The target was bis(5'-nucleosyl)-tetraphosphatase [asymmetrical] from Clostridia.

Target sequence: MKYEISCGGVVFTRIEGKILYVIIKSLEGYYGFPKGHMEGNETEEQTALREIFEETGLKVKLLPGFKTIVEYPLPKKEGVTKRVIYFAAEYENQEITYQKEELHGVYLMTYEEAMDVFQFENNRRVLKKVNEFINNIKY

Starting nanobody, numbered sequentially along the chain: EVQLVESGGGLVQPGGSLTLSCAASGFTFSTYYMAWYRQAPGKKRELVAFINNGGRTRYMDSVKGRFTISRDNAKNSVYLQMNSLRAEDTAVYYCAAVDISSEEISWGQGTLVTVSS

Structure prediction before any mutation:
Amino acid sequence: MKYEISCGGVVFTRIEGKILYVIIKSLEGYYGFPKGHMEGNETEEQTALREIFEETGLKVKLLPGFKTIVEYPLPKKEGVTKRVIYFAAEYENQEITYQKEELHGVYLMTYEEAMDVFQFENNRRVLKKVNEFINNIKY
Amino acid sequence: EVQLVESGGGLVQPGGSLTLSCAASGFTFSTYYMAWYRQAPGKKRELVAFINNGGRTRYMDSVKGRFTISRDNAKNSVYLQMNSLRAEDTAVYYCAAVDISSEEISWGQGTLVTVSS
Repeated sequence: MKYEISCGGVVFTRIEGKILYVIIKSLEGYYGFPKGHMEGNETEEQTALREIFEETGLKVKLLPGFKTIVEYPLPKKEGVTKRVIYFAAEYENQEITYQKEELHGVYLMTYEEAMDVFQFENNRRVLKKVNEFINNIKY
Repeated sequence: EVQLVESGGGLVQPGGSLTLSCAASGFTFSTYYMAWYRQAPGKKRELVAFINNGGRTRYMDSVKGRFTISRDNAKNSVYLQMNSLRAEDTAVYYCAAVDISSEEISWGQGTLVTVSS
């Protein structure tokens, strides 16, 4: 196998006209987005929806026209490239739930708050692309 | 092979200070983020302090203002200066190297810090 594939999404909501992003904090202490491995015969979209629900309790709608991919080699699996496929996903009027055994927390953040807490540049790059996309789709 | 060797742990009284050191080898040090974790008896390992390859730092809330992480890329070393130590800081402290792209963590073997009268 040359690729190890995960799917997830940059989840957002609008509260009083402001865009807020759903940011997870891993047990290892790093901020990021919900994602996970494809299972069975899932499509990329089905995987993203399932992982977002499993990690945040949120039922979201994926935005048509947005998909971004991050790739990097896996240092402990020679010849294997990790591919993460991110969608942009919106929800309304739902409470976040998560399992403390799997995540340190799940937070609503503005763009600037998320950019400040991210430790990994790939997450900043992905969020920037989604933020630009969702701010431009009302023309 | 990633190798991380911690030193500087020991027994210290409350209010005291210790400096932990971590010598790194087997990888290109400047391309990794570095961190200190700790694990107290019966608890999960937790991130204490983090430093990226450009020197930006993050701390867990309970150690802010008391602990300082630093790195010396020329010596392939990372340090944790621990001041105003409390009993709750008693733990095995682990040096960690974090691959920037994959976010995978490599661990040292740990050094014990005991804060007791």

All structures, and every verdict on whether binding rose, fell or held steady, were computed rather than measured.

## Round 1: I100→D

Predicted affinity rose with I100→D in the binder's CDR3, and this variant became the working design. Both side chains only grazed the target's F120, but the binder's neighbouring D99 gained contact with the target's P75. Aspartate may suit a position where a hydrophobic side chain has little to bury itself against.

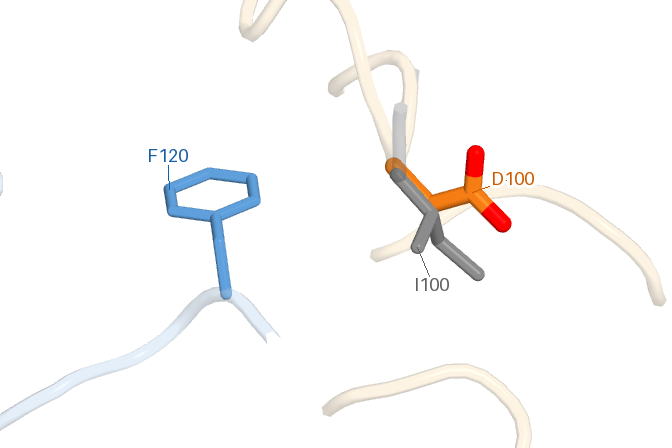
I100→D beside the target's F120, with the old side chain gray, the new one orange and the target blue. Throughout, dashed lines are the polar contacts of just the one model drawn; a bond that most other predictions lack is treated as absent in the text.

## Round 2: Y33→V

Y33→V, in CDR1, was expected to hurt badly. The tyrosine had rested against the target's loop residue F120, and with valine no reliable binding pose emerged. A short, branched side chain probably could not replace the ring's broad surface.

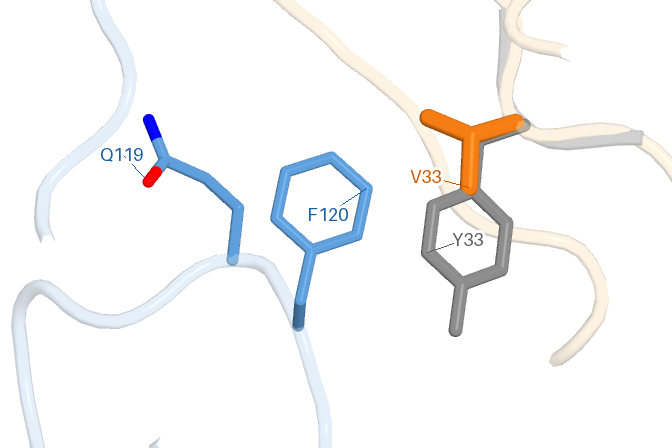
Y33→V laid onto the earlier pose, with the target's Q119 and F120.

## Round 3: E103→D

With E103→D in CDR3, predicted affinity fell steeply. The glutamate had also lain against the target's F120, and the variant could not be placed with confidence. Aspartate keeps the charge but is one carbon shorter, which suggests that reach mattered here.

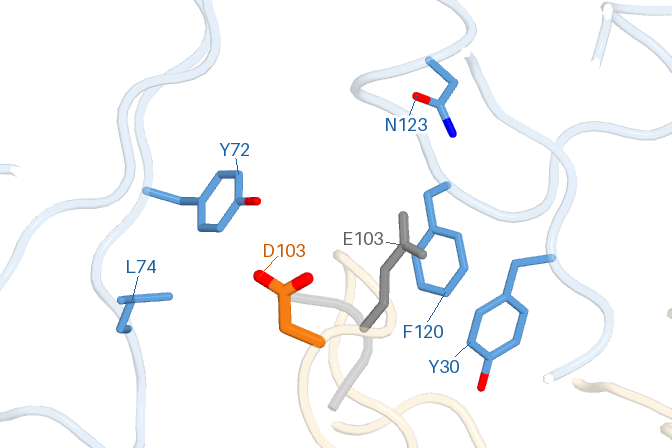
E103→D laid onto the earlier pose, among the target's Y30, Y72, L74, F120 and N123.

## Round 4: D100→I and E104→L

Pairing D100→I with E104→L in CDR3 sent predicted affinity far down. The binder's D100 had skimmed the target's F120, while E104 had touched the target's P75 and K76. Afterwards the pose was uncertain. The pair undid round 1 and removed a negative charge beside a lysine, and both may have contributed.

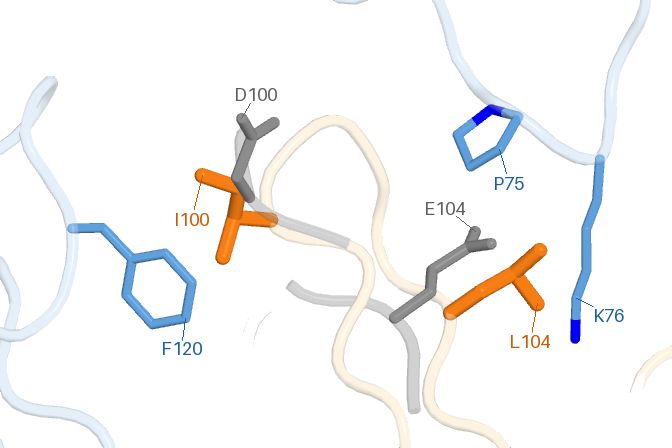
D100→I and E104→L laid onto the earlier pose, near the target's P75, K76 and F120.

## Round 5: Y33→L and E104→I

Together, Y33→L and E104→I were expected to hurt severely. Aliphatic side chains replaced the ring on the target's F120 and the acid beside its P75 and K76, leaving no dependable model of the complex. The loss could not be assigned to either change alone.

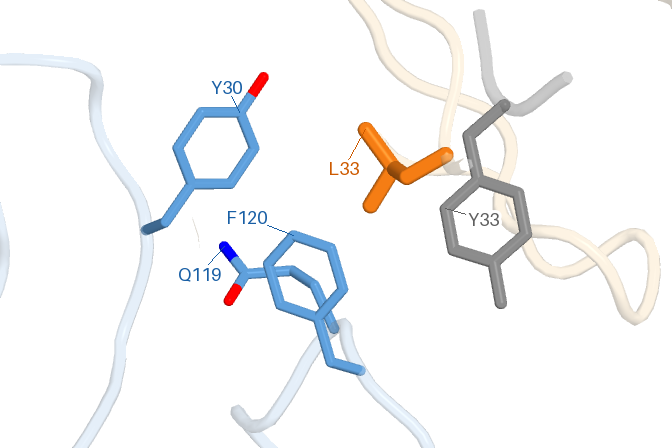
Y33→L with the target's Y30, Q119 and F120.

## Round 6: I105→L

A large fall in predicted affinity followed I105→L in CDR3. Isoleucine had nestled against the target's E28 and Y30, whereas the leucine variant found no convincing pose. The two residues differ only in branching, so this spot seemed sensitive to shape.

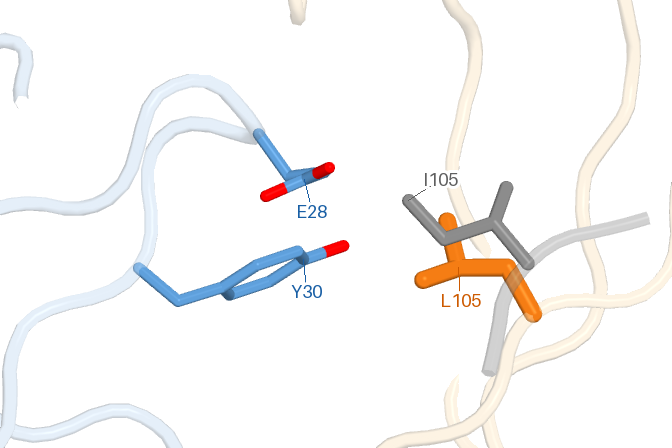
I105→L next to the target's E28 and Y30.

## Round 7: Y33→D

Predicted affinity dropped sharply with Y33→D. The ring that had met the target's F120 was gone, and the binder's placement became unreliable. Aspartate is a poor partner for a phenyl group, but valine had fared badly too, making the missing ring the likelier common cause.

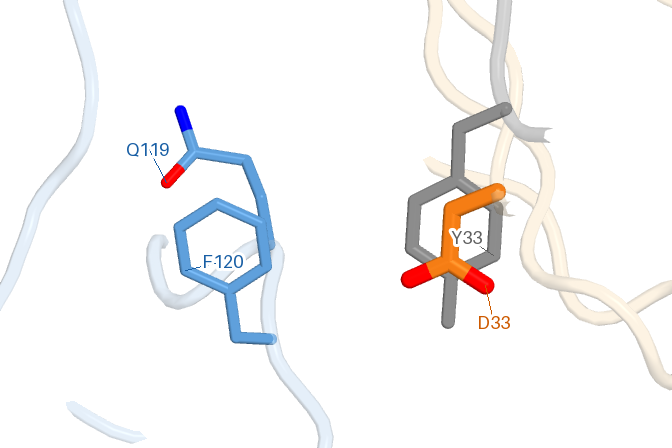
Y33→D beside the target's Q119 and F120.

## Round 8: I105→Y

I105→Y was expected to hurt greatly. No trustworthy pose replaced the one in which isoleucine met the target's E28 and Y30. Taken with the leucine result, this suggested a snug site that accepted neither different branching nor a bulky ring.

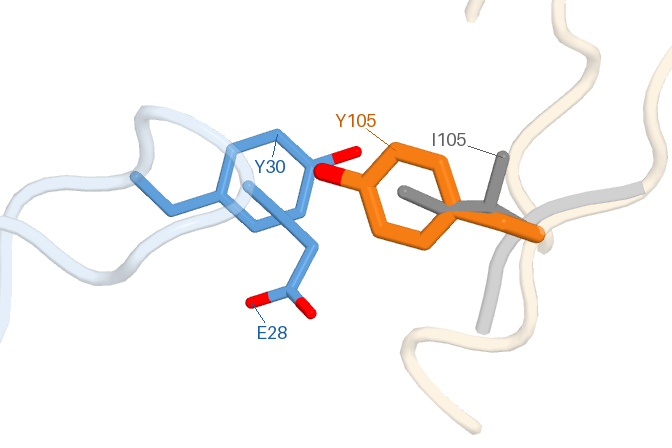
I105→Y laid onto the earlier pose, with the target's E28 and Y30.

## Round 9: V98→M

The CDR3 change V98→M lowered predicted affinity by a wide margin. Valine had touched two target rings, Y30 and F120, and with methionine the complex was too uncertain to read. The longer side chain may have crowded that space.

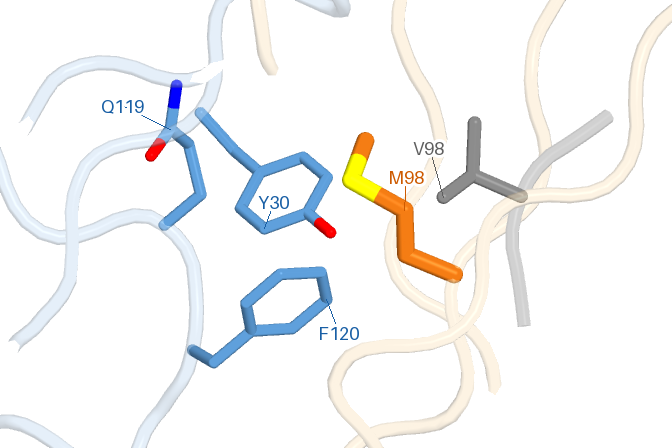
V98→M among the target's Y30, Q119 and F120.

## Round 10: R58→Q

R58→Q, in CDR2, was expected to help greatly, and it joined D100 in the working design. Arginine had hydrogen-bonded to the backbone of the target's D116 and leaned on V117, both helix residues, but it also sat near the target's positively charged R124.

Glutamine instead bonded to the backbone of the target's V117 and met its Q119 through both a hydrogen bond and packing. The neutral amide probably relieved charge repulsion while still satisfying this polar patch.

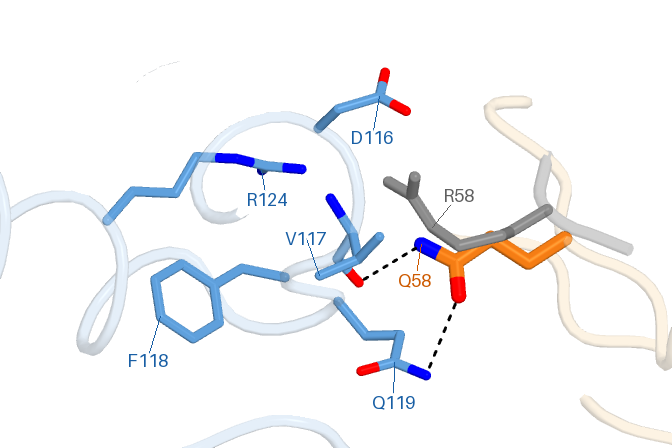
R58→Q with the target's D116, V117, F118, Q119 and R124.

## Round 11: Y33→H and S101→T

Predicted affinity rose when Y33→H was combined with S101→T in CDR3, and both entered the working design. Histidine stayed against the target's F120 and hydrogen-bonded to its Q119 backbone, as tyrosine had in the starting design. Threonine kept serine's contact with the target's Y72.

Elsewhere, the binder's framework Y37 settled against the target's Y30, and the binder's D100 bonded to the backbone of the target's E121. Histidine fitted the idea that position 33 needs a flat ring, though neither change could be credited alone.

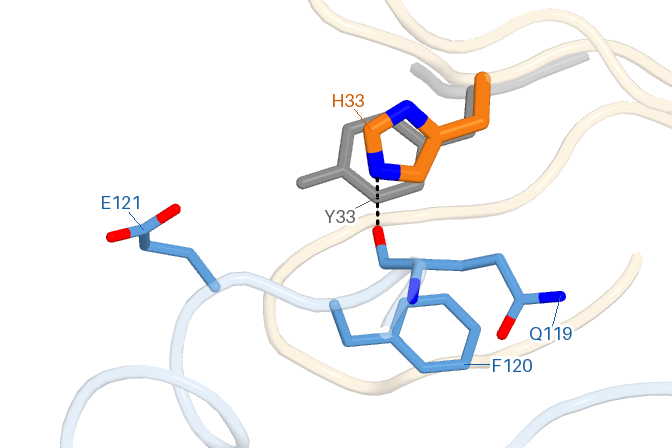
Y33→H beside the target's Q119, F120 and E121.

## Round 12: F50→I

F50→I, in CDR2, brought a steep drop in predicted affinity. Phenylalanine had covered the target's Y30 and Q119, while isoleucine hardly reached either. The smaller side chain probably left a gap.

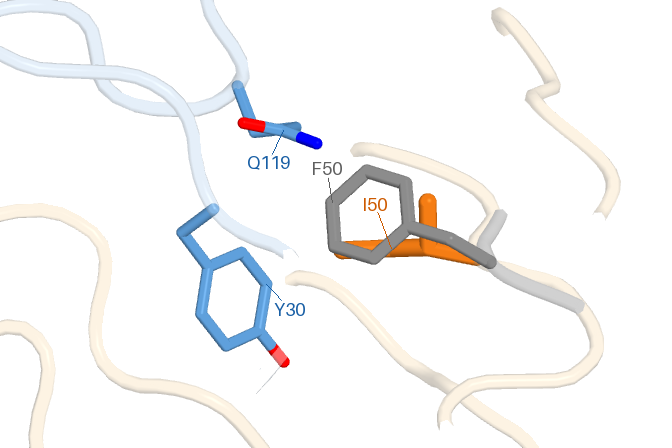
F50→I with the target's Y30 and Q119.

## Round 13: S102→M

The CDR3 change S102→M was expected to hurt badly. Serine had sat against the target's Y72, but methionine met its Y30 and F120 in a shifted pose. The binder's F50 gained contact with F120 too, and the binder's E103 formed a salt bridge with the target's K82 while nearing its like-charged E4.

Meanwhile, the binder's H33 and D100 lost their hydrogen bonds to the target backbone, and its R56 lost a salt bridge with the target's D116. The new packing apparently did not make up for those polar links.

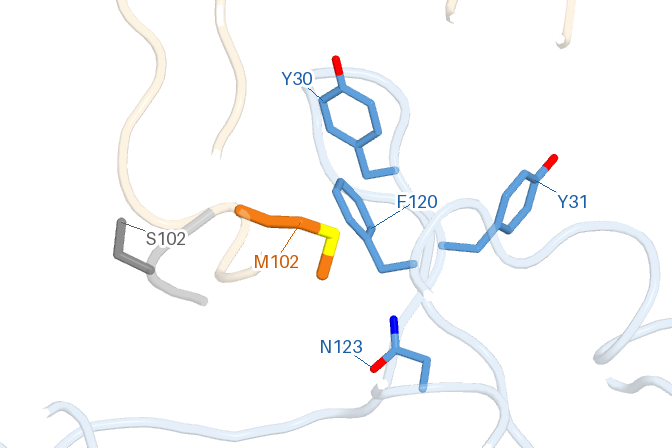
S102→M with the old binder laid onto the new pose, near the target's Y30, Y31, F120 and N123.

## Round 14: T101→W

Predicted affinity fell with T101→W. Threonine had fitted against the target's Y72, yet the much larger tryptophan only brushed that residue and the target's N122. The indole probably could not settle where serine and threonine had.

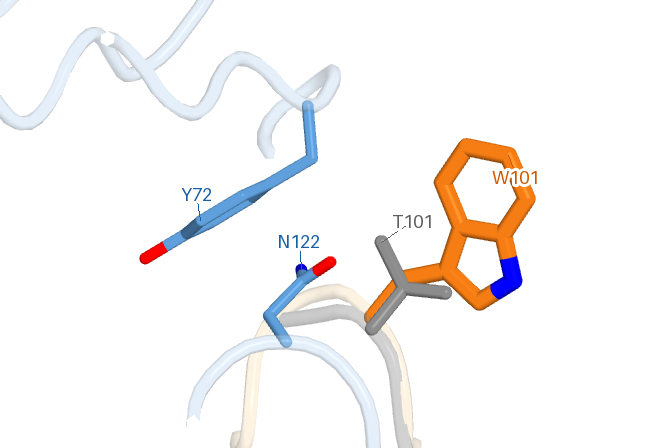
T101→W near the target's Y72 and N122.

## Round 15: H33→M and E103→D

Combining H33→M with E103→D cut predicted affinity heavily. Methionine still touched the target's F120 but lost the bond to its Q119 backbone. Aspartate left F120 for salt bridges with the target's K35 and K82 and a hydrogen bond to its Y72.

The pose shifted, bringing the binder's V2 and Y32 onto the target's P75. In exchange, the binder's D100, S102 and I105 lost their respective links to the target's E121, Y72 and Y30. New salt bridges seemed a poor trade for the original fit, though each change's share was unclear.

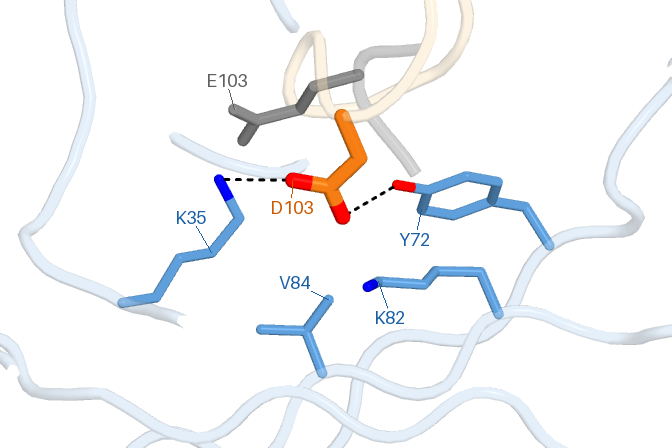
E103→D with the old binder laid onto the new pose, among the target's K35, Y72, K82 and V84.

## Round 16: D99→V

D99→V, in CDR3, was expected to hurt. Aspartate had made only glancing contact with the target's F120, while valine lay against its Y72 and P75. The binder moved and gained packing through its Y32, L47 and F50, but its H33, R56 and D100 lost the same polar links as in round 13, which may explain the fall.

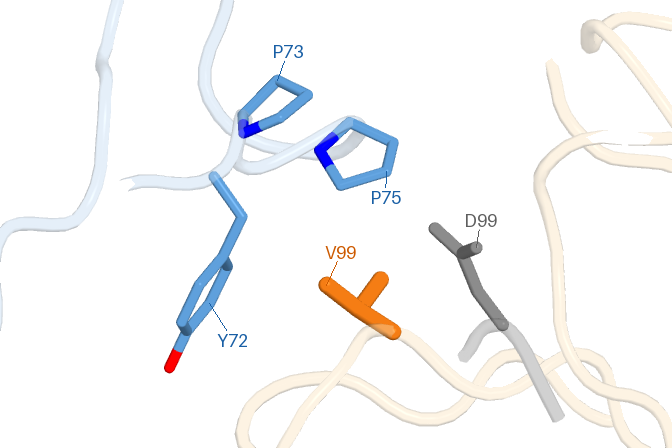
D99→V beside the target's Y72, P73 and P75.

## What the predictions favor

The best design came from round 11. It carried Y33→H, R58→Q, I100→D and S101→T, and its predicted affinity was far above that of the start.

Final sequence: EVQLVESGGGLVQPGGSLTLSCAASGFTFSTYHMAWYRQAPGKKRELVAFINNGGRTQYMDSVKGRFTISRDNAKNSVYLQMNSLRAEDTAVYYCAAVDDTSEEISWGQGTLVTVSS

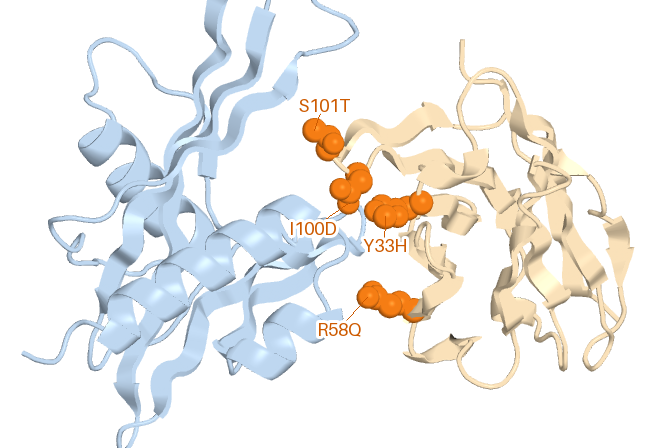
The final complex, with the target pale blue, the binder pale orange and the side chains that differ from the start as orange spheres.

The predictions favor a binder that fits closely around the target's Y30 and F120. On the binder, that means rings at 33 and 50, a compact valine at 98, glutamate's reach at 103 and isoleucine's shape at 105. Its framework Y37 and L47 also met the target's E28 to Y30 stretch, but were never varied.

Around that core, the predictions favor a neutral hydrogen-bonding residue at binder position 58, aspartates at 99 and 100, and small side chains at 101 and 102 against the target's Y72. The binder's E104 seems worth keeping, although it was only changed in pairs. They disfavor a positive charge at 58 near the target's R124, extra bulk in CDR3, and new contacts that pull the binder away from the target's D116, Q119 and E121.